A tryptophan, with a second tryptophan and a lysine on the neighbouring strand, is the landmark of this site on a bacterial triple tyrosine motif-containing protein. The binder is a nanobody of 123 residues. All structures and binding effects described here are computed, and none is measured.

Target sequence: QDDVSISKAKLEKVEVSYNGNVITNGEIGVEKNYVIKGYGNSENGVLYQFWVKDLSTNSWTMIRDYGETNSFNYTPTKAGKYLIGIHVKDKYSKENLDDFIYENYDVSISKAKLEKVEVSYNGNV

Starting nanobody: QVQLVESGGGLAKPGGSLRLSCVATGTIPNILDMGWYRQAPGKDRELVAEIIYRGIINYADSVKGRFTISRDDAKNAVYLQMSDLKSEDTAVYYCNILRLPGDSSSNDLEYYWGQGTRVTVSS

This is the structural model for those sequences.
């Protein structure tokens, strides 16, 4: 009876990368573009939903609602401690959520941003 | 309608201990966070400790090493063991559970708050 009506997605891992290199030390920078990528499996296809939690304010933000694309370009705007993660579900699931993974990230102010501003002031009038 | 029921507050002396309990009156599906906040007189409510989804635990700096949060999923409960209490721990402590709504058309996270349990630490 119930064997064909229930299919649940499974999330194997989540990676955050910068310029093609996976971040392994949990450290990312403000105003840098990262790719958040999920690796899910499901019988009928996987939908991916992207979330960030700001641990200093204890607030959750959905940065992209469910869609078939397993990656999202994310540019942090505020320094602090965060969780970054993905919710998944099977395309035909009636549930809001089948599986999820979150990871800790420390977001810091980028010195490259400061150097960029200084070059603009000093170089080209 | 699910409610959160806190207990375990009271009067303690500096250096003492208390154990706060929070029990939900029913099932809360799709929990993202569960934890404890506190509000001292004249101050904003602040996070004390929380358990995030698969047991990722976050503590306020002021309580690290003194307080321990834990959960019992069979009882729909979350606990706060408070040790080495200080006068600055005096506050009303609130249990909080945050969930993702059960249907995909919902646009808000759902917050559940208890009514609070008072902790007073004084000589």
């Amino acid at each position: 009876q119930d064997d064909v009506s229930i299919s649940k997605a499974k999330l194997e891992k989540v990676e955050v990368s910068y310029n093609g290199n996976v971040i392994t030390n949990g450290e990312i920078g403000v105003e840098k573009n990262y790719v958040i990528k999920g690796y899910g499996n499901s019988e009928n296809g996987v939908l991916y939903q992207f979330w960030v939690k700001d641990l200093s304010t204890n607030s959750w933000t959905m940065i992209r609602d469910y869609g078939e694309t397993n990656s999202f370009n994310y540019t942090p705007t505020k320094a602090g401690k965060y969780l970054i993660g993905i919710h998944v579900k099977d395309k035909y699931s009636k549930e809001n959520l089948d599986d999820f993974i979150y990871e800790n990230y420390d977001v810091s102010i980028s010195k490259a941003k400061l150097e960029k501003v200084e070059v603009s002031y000093n170089g080209n009038v | 309608q699910v409610q959160l029921v806190e207990s375990g507050g009271g009067l303690a002396k500096p250096g003492g201990s208390l154990r706060l309990s929070c029990v939900a009156t029913g099932t809360i599906p799709n929990i993202l966070d569960m934890g404890w906040y506190r509000q001292a007189p004249g101050k904003d409510r602040e996070l004390v400790a929380e358990i995030i989804y698969r047991g990722i635990i976050n503590y306020a700096d002021s309580v690290k090493g003194r307080f321990t949060i834990s959960r019992d999923d069979a009882k729909n409960a979350v606990y706060l063991q408070m040790s080495d209490l200080k006068s600055e721990d005096t506050a009303v402590y609130y249990c909080n559970i945050l969930r993702l709504p059960g249907d995909s058309s919902s646009n808000d996270l759902e917050y559940y708050w208890g009514q609070g349990t008072r902790v007073t630490v004084s000589s």

Both chains are numbered sequentially, without an antibody numbering scheme. Every substitution is in the binder, and each variant is built on and compared with the reference, the best design so far. The first reference is the starting nanobody, which has no reliable modelled pose.

Will L to Y at position 32 in CDR1, with I to K at position 52 and R to K at position 54 in CDR2, let the binder engage the target more strongly?

Result: No, less strongly, by prediction. Neither design settles convincingly on the target, so contacts cannot explain the difference. The starting nanobody remains the reference.

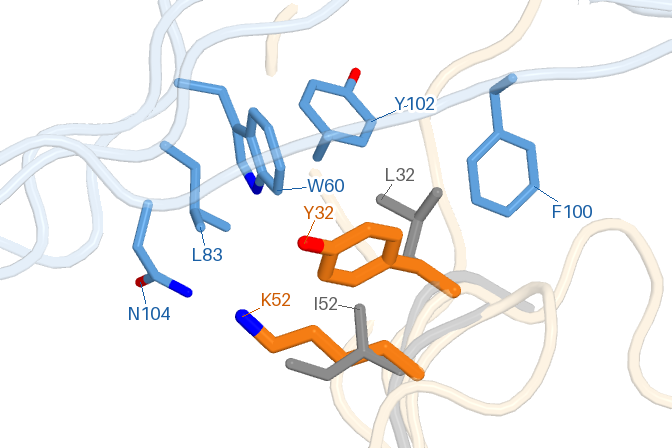
Positions 32 (L to Y) and 52 (I to K) near target W60, L83, F100 and Y102, with the old binder laid onto the new pose, old side chains gray, new ones orange and target residues blue. Only one of the repeated predictions is pictured each time, with dashes for its possible hydrogen bonds; some don't hold up in repeat predictions, and the text doesn't count them.

Do D to E at position 33 in CDR1, R to K at position 54 in CDR2 and N to S at position 107 in CDR3 make a better binder?

Result: Yes, this is predicted to be the better binder. A credible pose now appears. Binder E33 forms a salt bridge with target K53, and both hydrogen-bonds to and rests against target W60. Binder K54 pairs with target D99, while S107 grazes target Q49, W51, M62 and D65. Glutamate's extra reach may help, though no substitution is tested alone. All three carry forward.

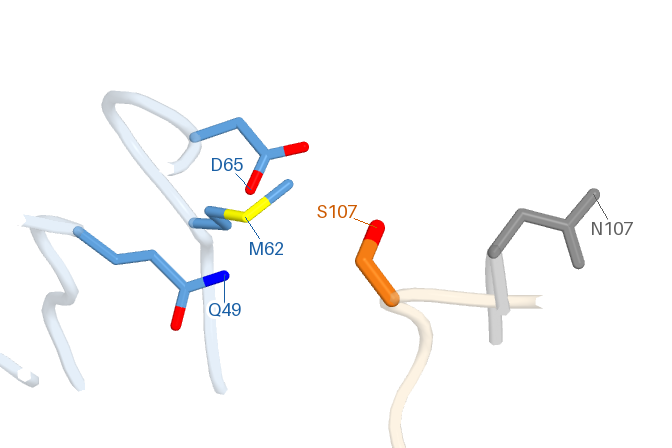
N to S at position 107 near target Q49, M62 and D65, with the old binder laid onto the new pose.

How does the variant with Y to G at position 53 in CDR2 bind compared with the reference?

Result: It is predicted to bind more tightly. The tyrosine lies against target F100, whereas glycine only brushes F100 and Y102. Binder I52 gains packing on target Y102, although binder L100 leaves target L97. Removing the ring may let CDR2 settle closer to the aromatic strand. G53 is kept.

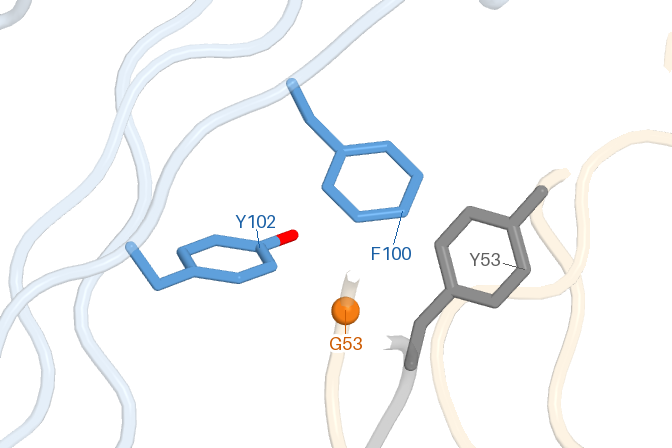
Y to G at position 53, with target F100 and Y102.

Will N to G at position 30 in CDR1, with L to T at position 98 and G to S at position 102 in CDR3, strengthen engagement?

Result: No, predicted binding is about as strong. The smaller residues at 30 and 98 loosen their hold on target L97 and W60 respectively, and position 102 still only skims the target's K94 loop. Binder I52 loses target Y102, and K54 loses F100. Binder L100 regains target L97, perhaps compensating. The reference stands.

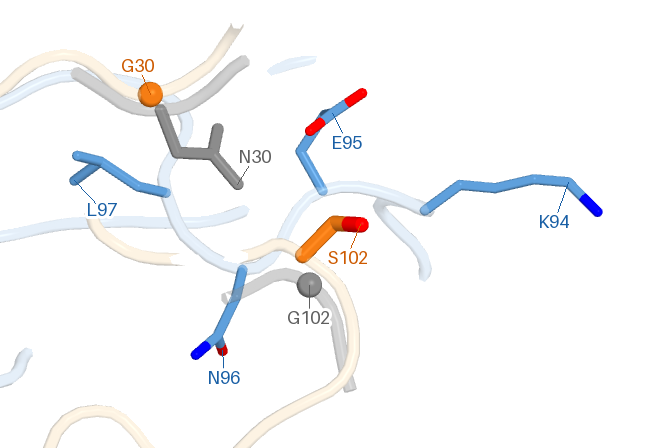
Positions 30 (N to G) and 102 (G to S), with target K94, E95, N96 and L97.

Is the variant with N to F at position 30, K to R at position 54 and G to L at position 102 a better binder than the reference?

Result: No, it is predicted to be poorer. Binder F30 adds packing on target E95 to that on L97, and binder L100 reaches L97 too. However, R54 keeps only the salt bridge to target D99, giving up lysine's packing and backbone hydrogen bond at F100, and L102 loses glycine's light contact. Blame cannot be assigned to one substitution, and none is kept.

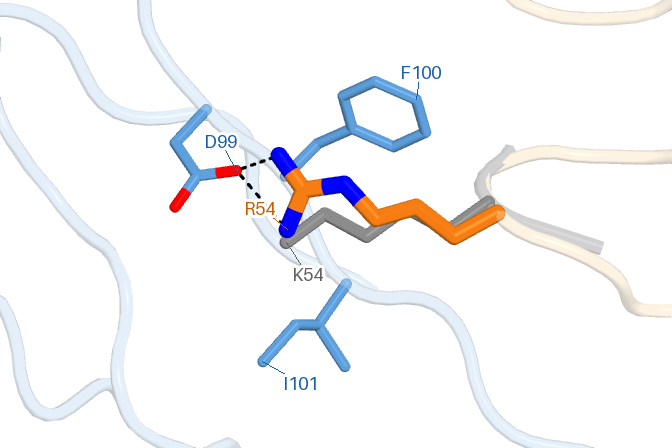
K to R at position 54, with target D99, F100 and I101.

How do K to F at position 54, I to T at position 56 and N to Y at position 58, all in CDR2, affect binding?

Result: Predicted binding is far weaker. No dependable pose remains. Phenylalanine cannot replace lysine's salt bridge to target D99, and threonine offers less nonpolar surface to target L83 and Y102 than isoleucine does. Either could matter, as could the bulkier tyrosine where binder N58 grazes target L55. The reference is unchanged.

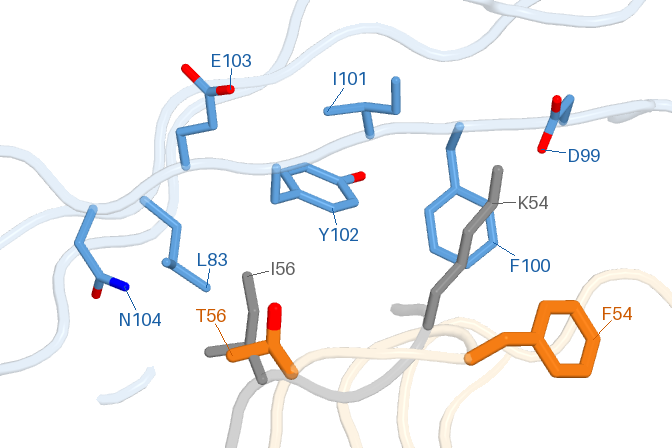
Positions 54 (K to F) and 56 (I to T), with target L83, D99, F100 and Y102.

Will K to R at position 54 and I to T at position 57 in CDR2, with S to T at position 106 in CDR3, give stronger engagement?

Result: No, it is modelled as about equally strong. This time R54 holds both target D99 and the F100 backbone, and leans on I101, so arginine can serve here. Position 57 stays off the target, T106 loses serine's faint contacts, and binder I52 slips off target Y102. Nothing carries forward.

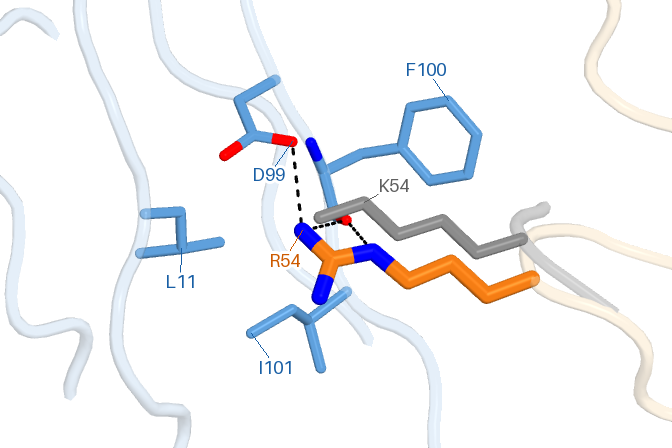
K to R at position 54, with target L11, D99, F100 and I101.

Does L to M at position 109 in CDR3 make a better binder?

Result: No, the two are predicted to be on par. Methionine covers target W51 and W60 as leucine does, although binder L98 comes off W60. The tryptophans seem to accept either nonpolar chain. The reference keeps leucine.

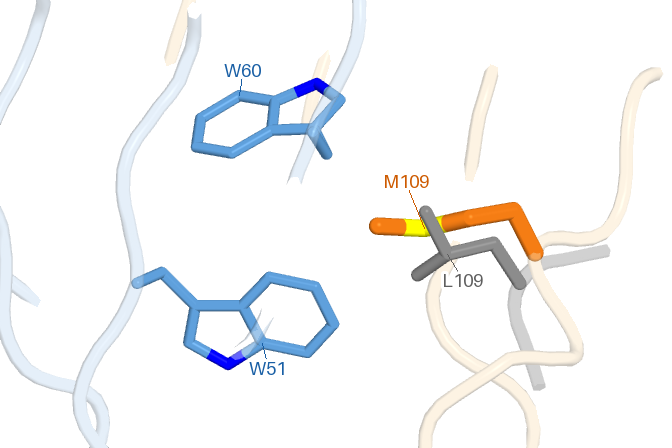
L to M at position 109, with target W51 and W60.

How does the variant with E to Q at position 33, I to L at position 52 and S to V at position 106 compare with the reference?

Result: It is expected to bind much as the reference does. Binder Q33 trades the salt bridge to target K53 for a hydrogen bond and loses W60. Binder L52 keeps target W60 and Y102 but not K53 or L83, and V106 makes no lasting contact. Binder L32 gains packing on target F100 as K54 lets go of it. A charge at 33 thus appears dispensable in this combination. The reference stays.

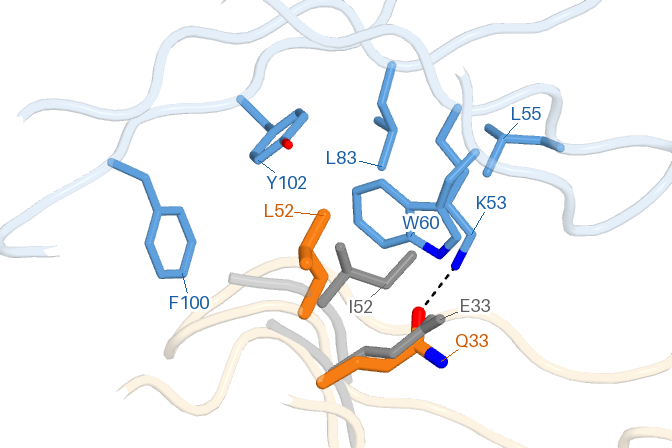
Positions 52 (I to L) and 33 (E to Q), with target K53, W60, L83 and Y102.

Will N to M at position 30, E to W at position 33 and K to L at position 54 let the binder hold the target more strongly?

Result: No, far less strongly, by prediction. The pose becomes unreliable. The variant removes the charged partners that positions 33 and 54 offer target K53 and D99, a plausible cause, and also alters the residue resting on target L97. It is set aside.

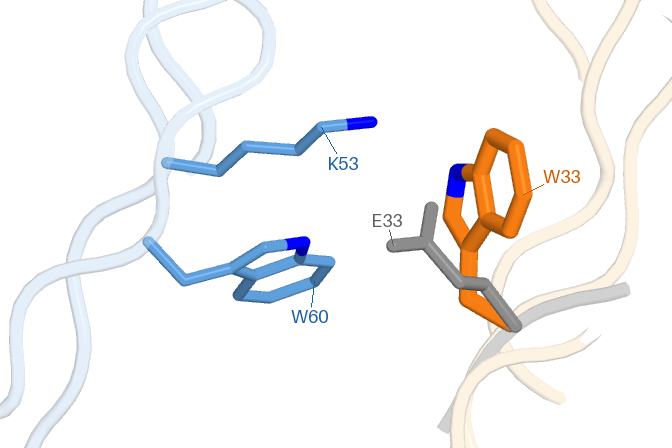
E to W at position 33, with target K53 and W60.

Do E to F at position 33, E to Y at position 50 in CDR2 and L to V at position 109 make a better binder?

Result: No, it is predicted to be much poorer. Again there is no trustworthy pose. In the reference, binder E33 and E50 both form salt bridges with target K53. Aromatic rings may crowd that lysine while leaving its charge unmatched, and the shorter valine may fall short of target W51 and W60. The reference holds.

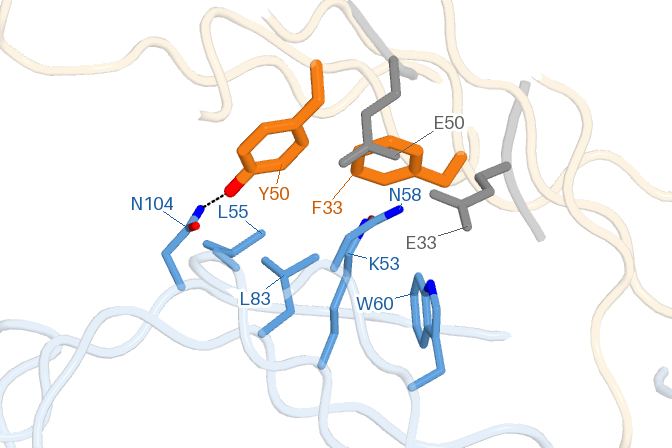
Positions 33 (E to F) and 50 (E to Y), with target K53, L55, N58 and W60.

How do N to H at position 30 in CDR1, with P to S at position 101 and S to P at position 104 in CDR3, affect binding?

Result: Predicted binding is far tighter. Binder H30 retains asparagine's packing on target L97 and adds packing and a hydrogen bond at E95. Position 101 keeps its backbone hydrogen bond to target N96, and P104 brushes K89 and N96, which serine does not reach. Binder S106 gains a backbone hydrogen bond to target N96, and S107 bonds to D65. Moving the proline may shape CDR3 to fit the target loop, and the gains evidently outweigh binder K54 nearing the like charge of target K10. All three substitutions carry forward, with credit unresolved.

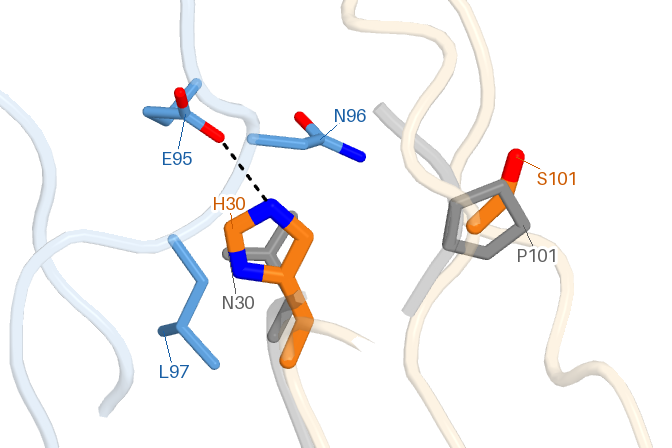
Positions 30 (N to H) and 101 (P to S), with target E95, N96 and L97.

Will I to V at position 31 in CDR1 strengthen engagement?

Result: No, computed binding is about the same. Both side chains only graze target F100, so losing a methyl group probably costs little. Isoleucine stays.

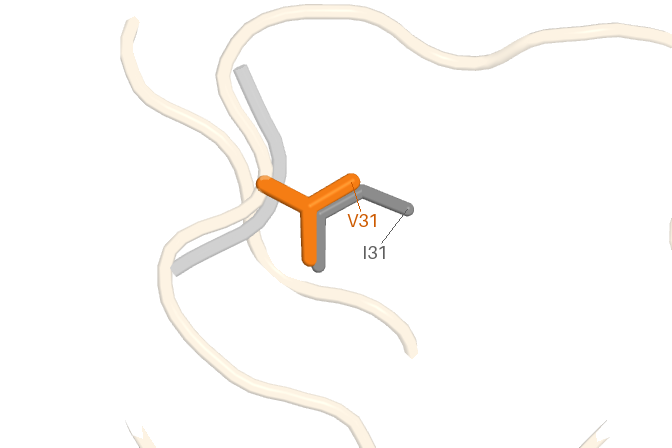
I to V at position 31, with no target residue close enough to be drawn.

Is the variant with P to R at position 29 in CDR1, I to T at position 57 and L to M at position 109 a better binder?

Result: Yes, it is predicted to be better. Positions 29 and 57 have no stable target contact before or after, and M109 covers target W51 and W60 like leucine. Elsewhere, binder L100 and P104 gain packing on target L97 and E95, while binder H30, L32 and E33 lose packing on target E95, H87 and W60 respectively. These contacts do not clearly explain the gain. All three substitutions are kept.

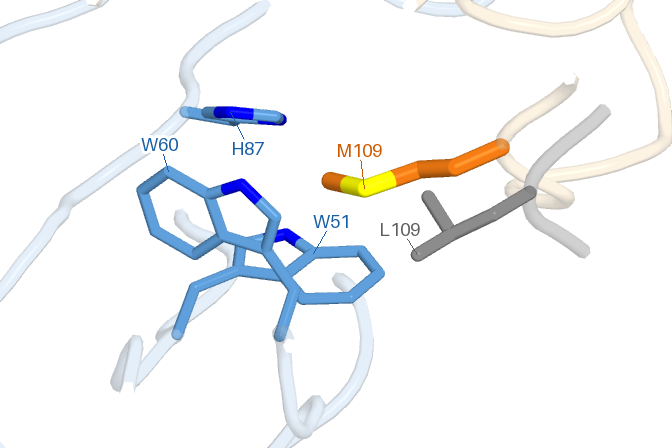
L to M at position 109, with target W51, W60 and H87.

How does the variant with I to L at position 56 in CDR2, plus D to T at position 103 and S to L at position 107 in CDR3, bind?

Result: It is predicted to bind far more weakly than the reference. Binder L56 only skims target L83 and Y102, where isoleucine fits snugly. Binder T103 and S106 lose the backbone hydrogen bonds to target N96. Binder L107 lies against target Y66 and N96 but cannot supply serine's hydrogen bond, now made to Q49. Binder H30 switches its bond from target E95 to the L97 backbone. The new packing apparently cannot offset these losses, and the reference stays.

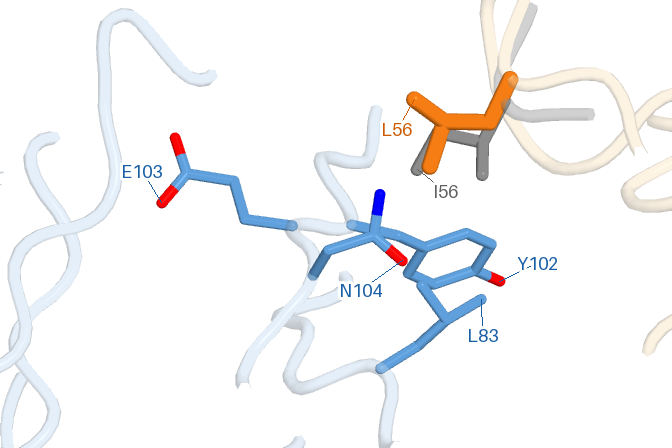
I to L at position 56, with target L83, Y102, E103 and N104.

Will L to G at position 32 in CDR1 let the binder engage the target more strongly?

Result: No, the prediction is far weaker engagement. Leucine touches target H87, L97, F100 and Y102 only lightly, yet with glycine the pose shifts. Hydrogen bonds from binder H30 to target E95 and from K54 to the F100 backbone disappear, as does binder I56's packing on target L83, despite new contacts elsewhere. Leucine may fill space or brace CDR1, and it is retained.

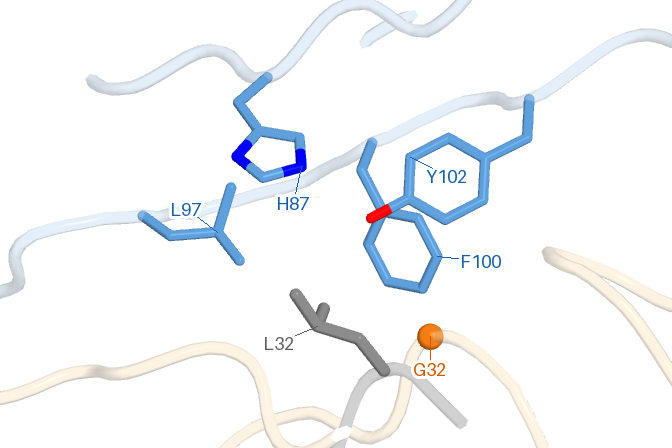
L to G at position 32, with target H87, L97, F100 and Y102.

Do I to F at position 52 in CDR2, with P to L at position 104 and S to H at position 107 in CDR3, make a better binder?

Result: No, it is predicted to be much poorer. Binder F52 keeps target L83 but trades Y102 for K53, L55 and W60. Binder L104 adds target N96 to E95, and H107 keeps the bond to target Q49 while adding D65 and M62. Yet binder K54 loses its hold on both target D99 and F100, perhaps because the larger side chains displace CDR2. None is kept.

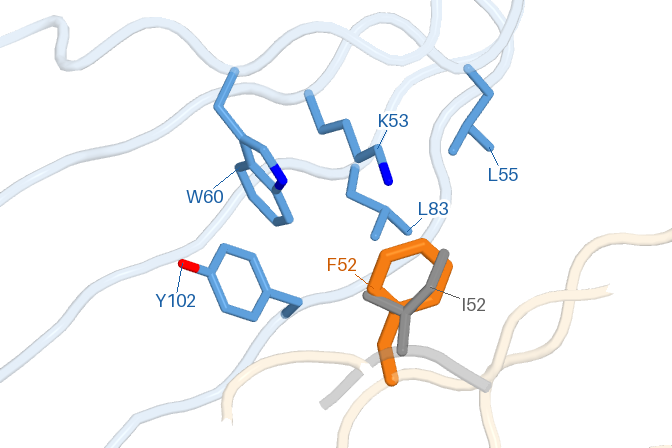
I to F at position 52, with target K53, L55, W60, L83 and Y102.

The best design overall is therefore the reference carrying R29, H30, E33, G53, K54, T57, S101, P104, S107 and M109. It has a confidently modelled interface and is predicted to bind far better than the starting nanobody.

Final sequence: QVQLVESGGGLAKPGGSLRLSCVATGTIRHILEMGWYRQAPGKDRELVAEIIGKGITNYADSVKGRFTISRDDAKNAVYLQMSDLKSEDTAVYYCNILRLSGDPSSSDMEYYWGQGTRVTVSS

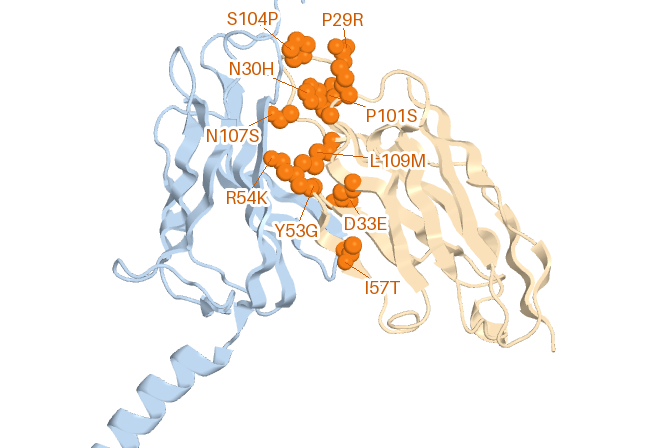
The whole final complex, with the target pale blue, the binder pale orange and side chains that differ from the start as orange spheres.

The predictions favor a binder that matches the site's charges: glutamates at 33 and 50 for target K53, with glutamine tolerated at 33, and lysine or arginine at 54 for target D99. They favor medium-sized nonpolar side chains around these pairs, with isoleucines at 52 and 56 against target L83 and Y102, and methionine or leucine at 109 over W51 and W60. Glycine at 53 and leucine at 32 each win an isolated comparison.

At the target's E95 to L97 loop, the favored design uses histidine at 30, leucine at 100, proline at 104 and backbone hydrogen bonds from 101, 103 and 106 to N96. Binder S107 and framework Y37 add hydrogen bonds to target Q49 and N58.

The predictions argue against glycine at 32 and, from combined substitutions only, against aromatics at 33 or 50, nonpolar residues at 54, and extra bulk that costs the D99 salt bridge or the hydrogen bonds to N96.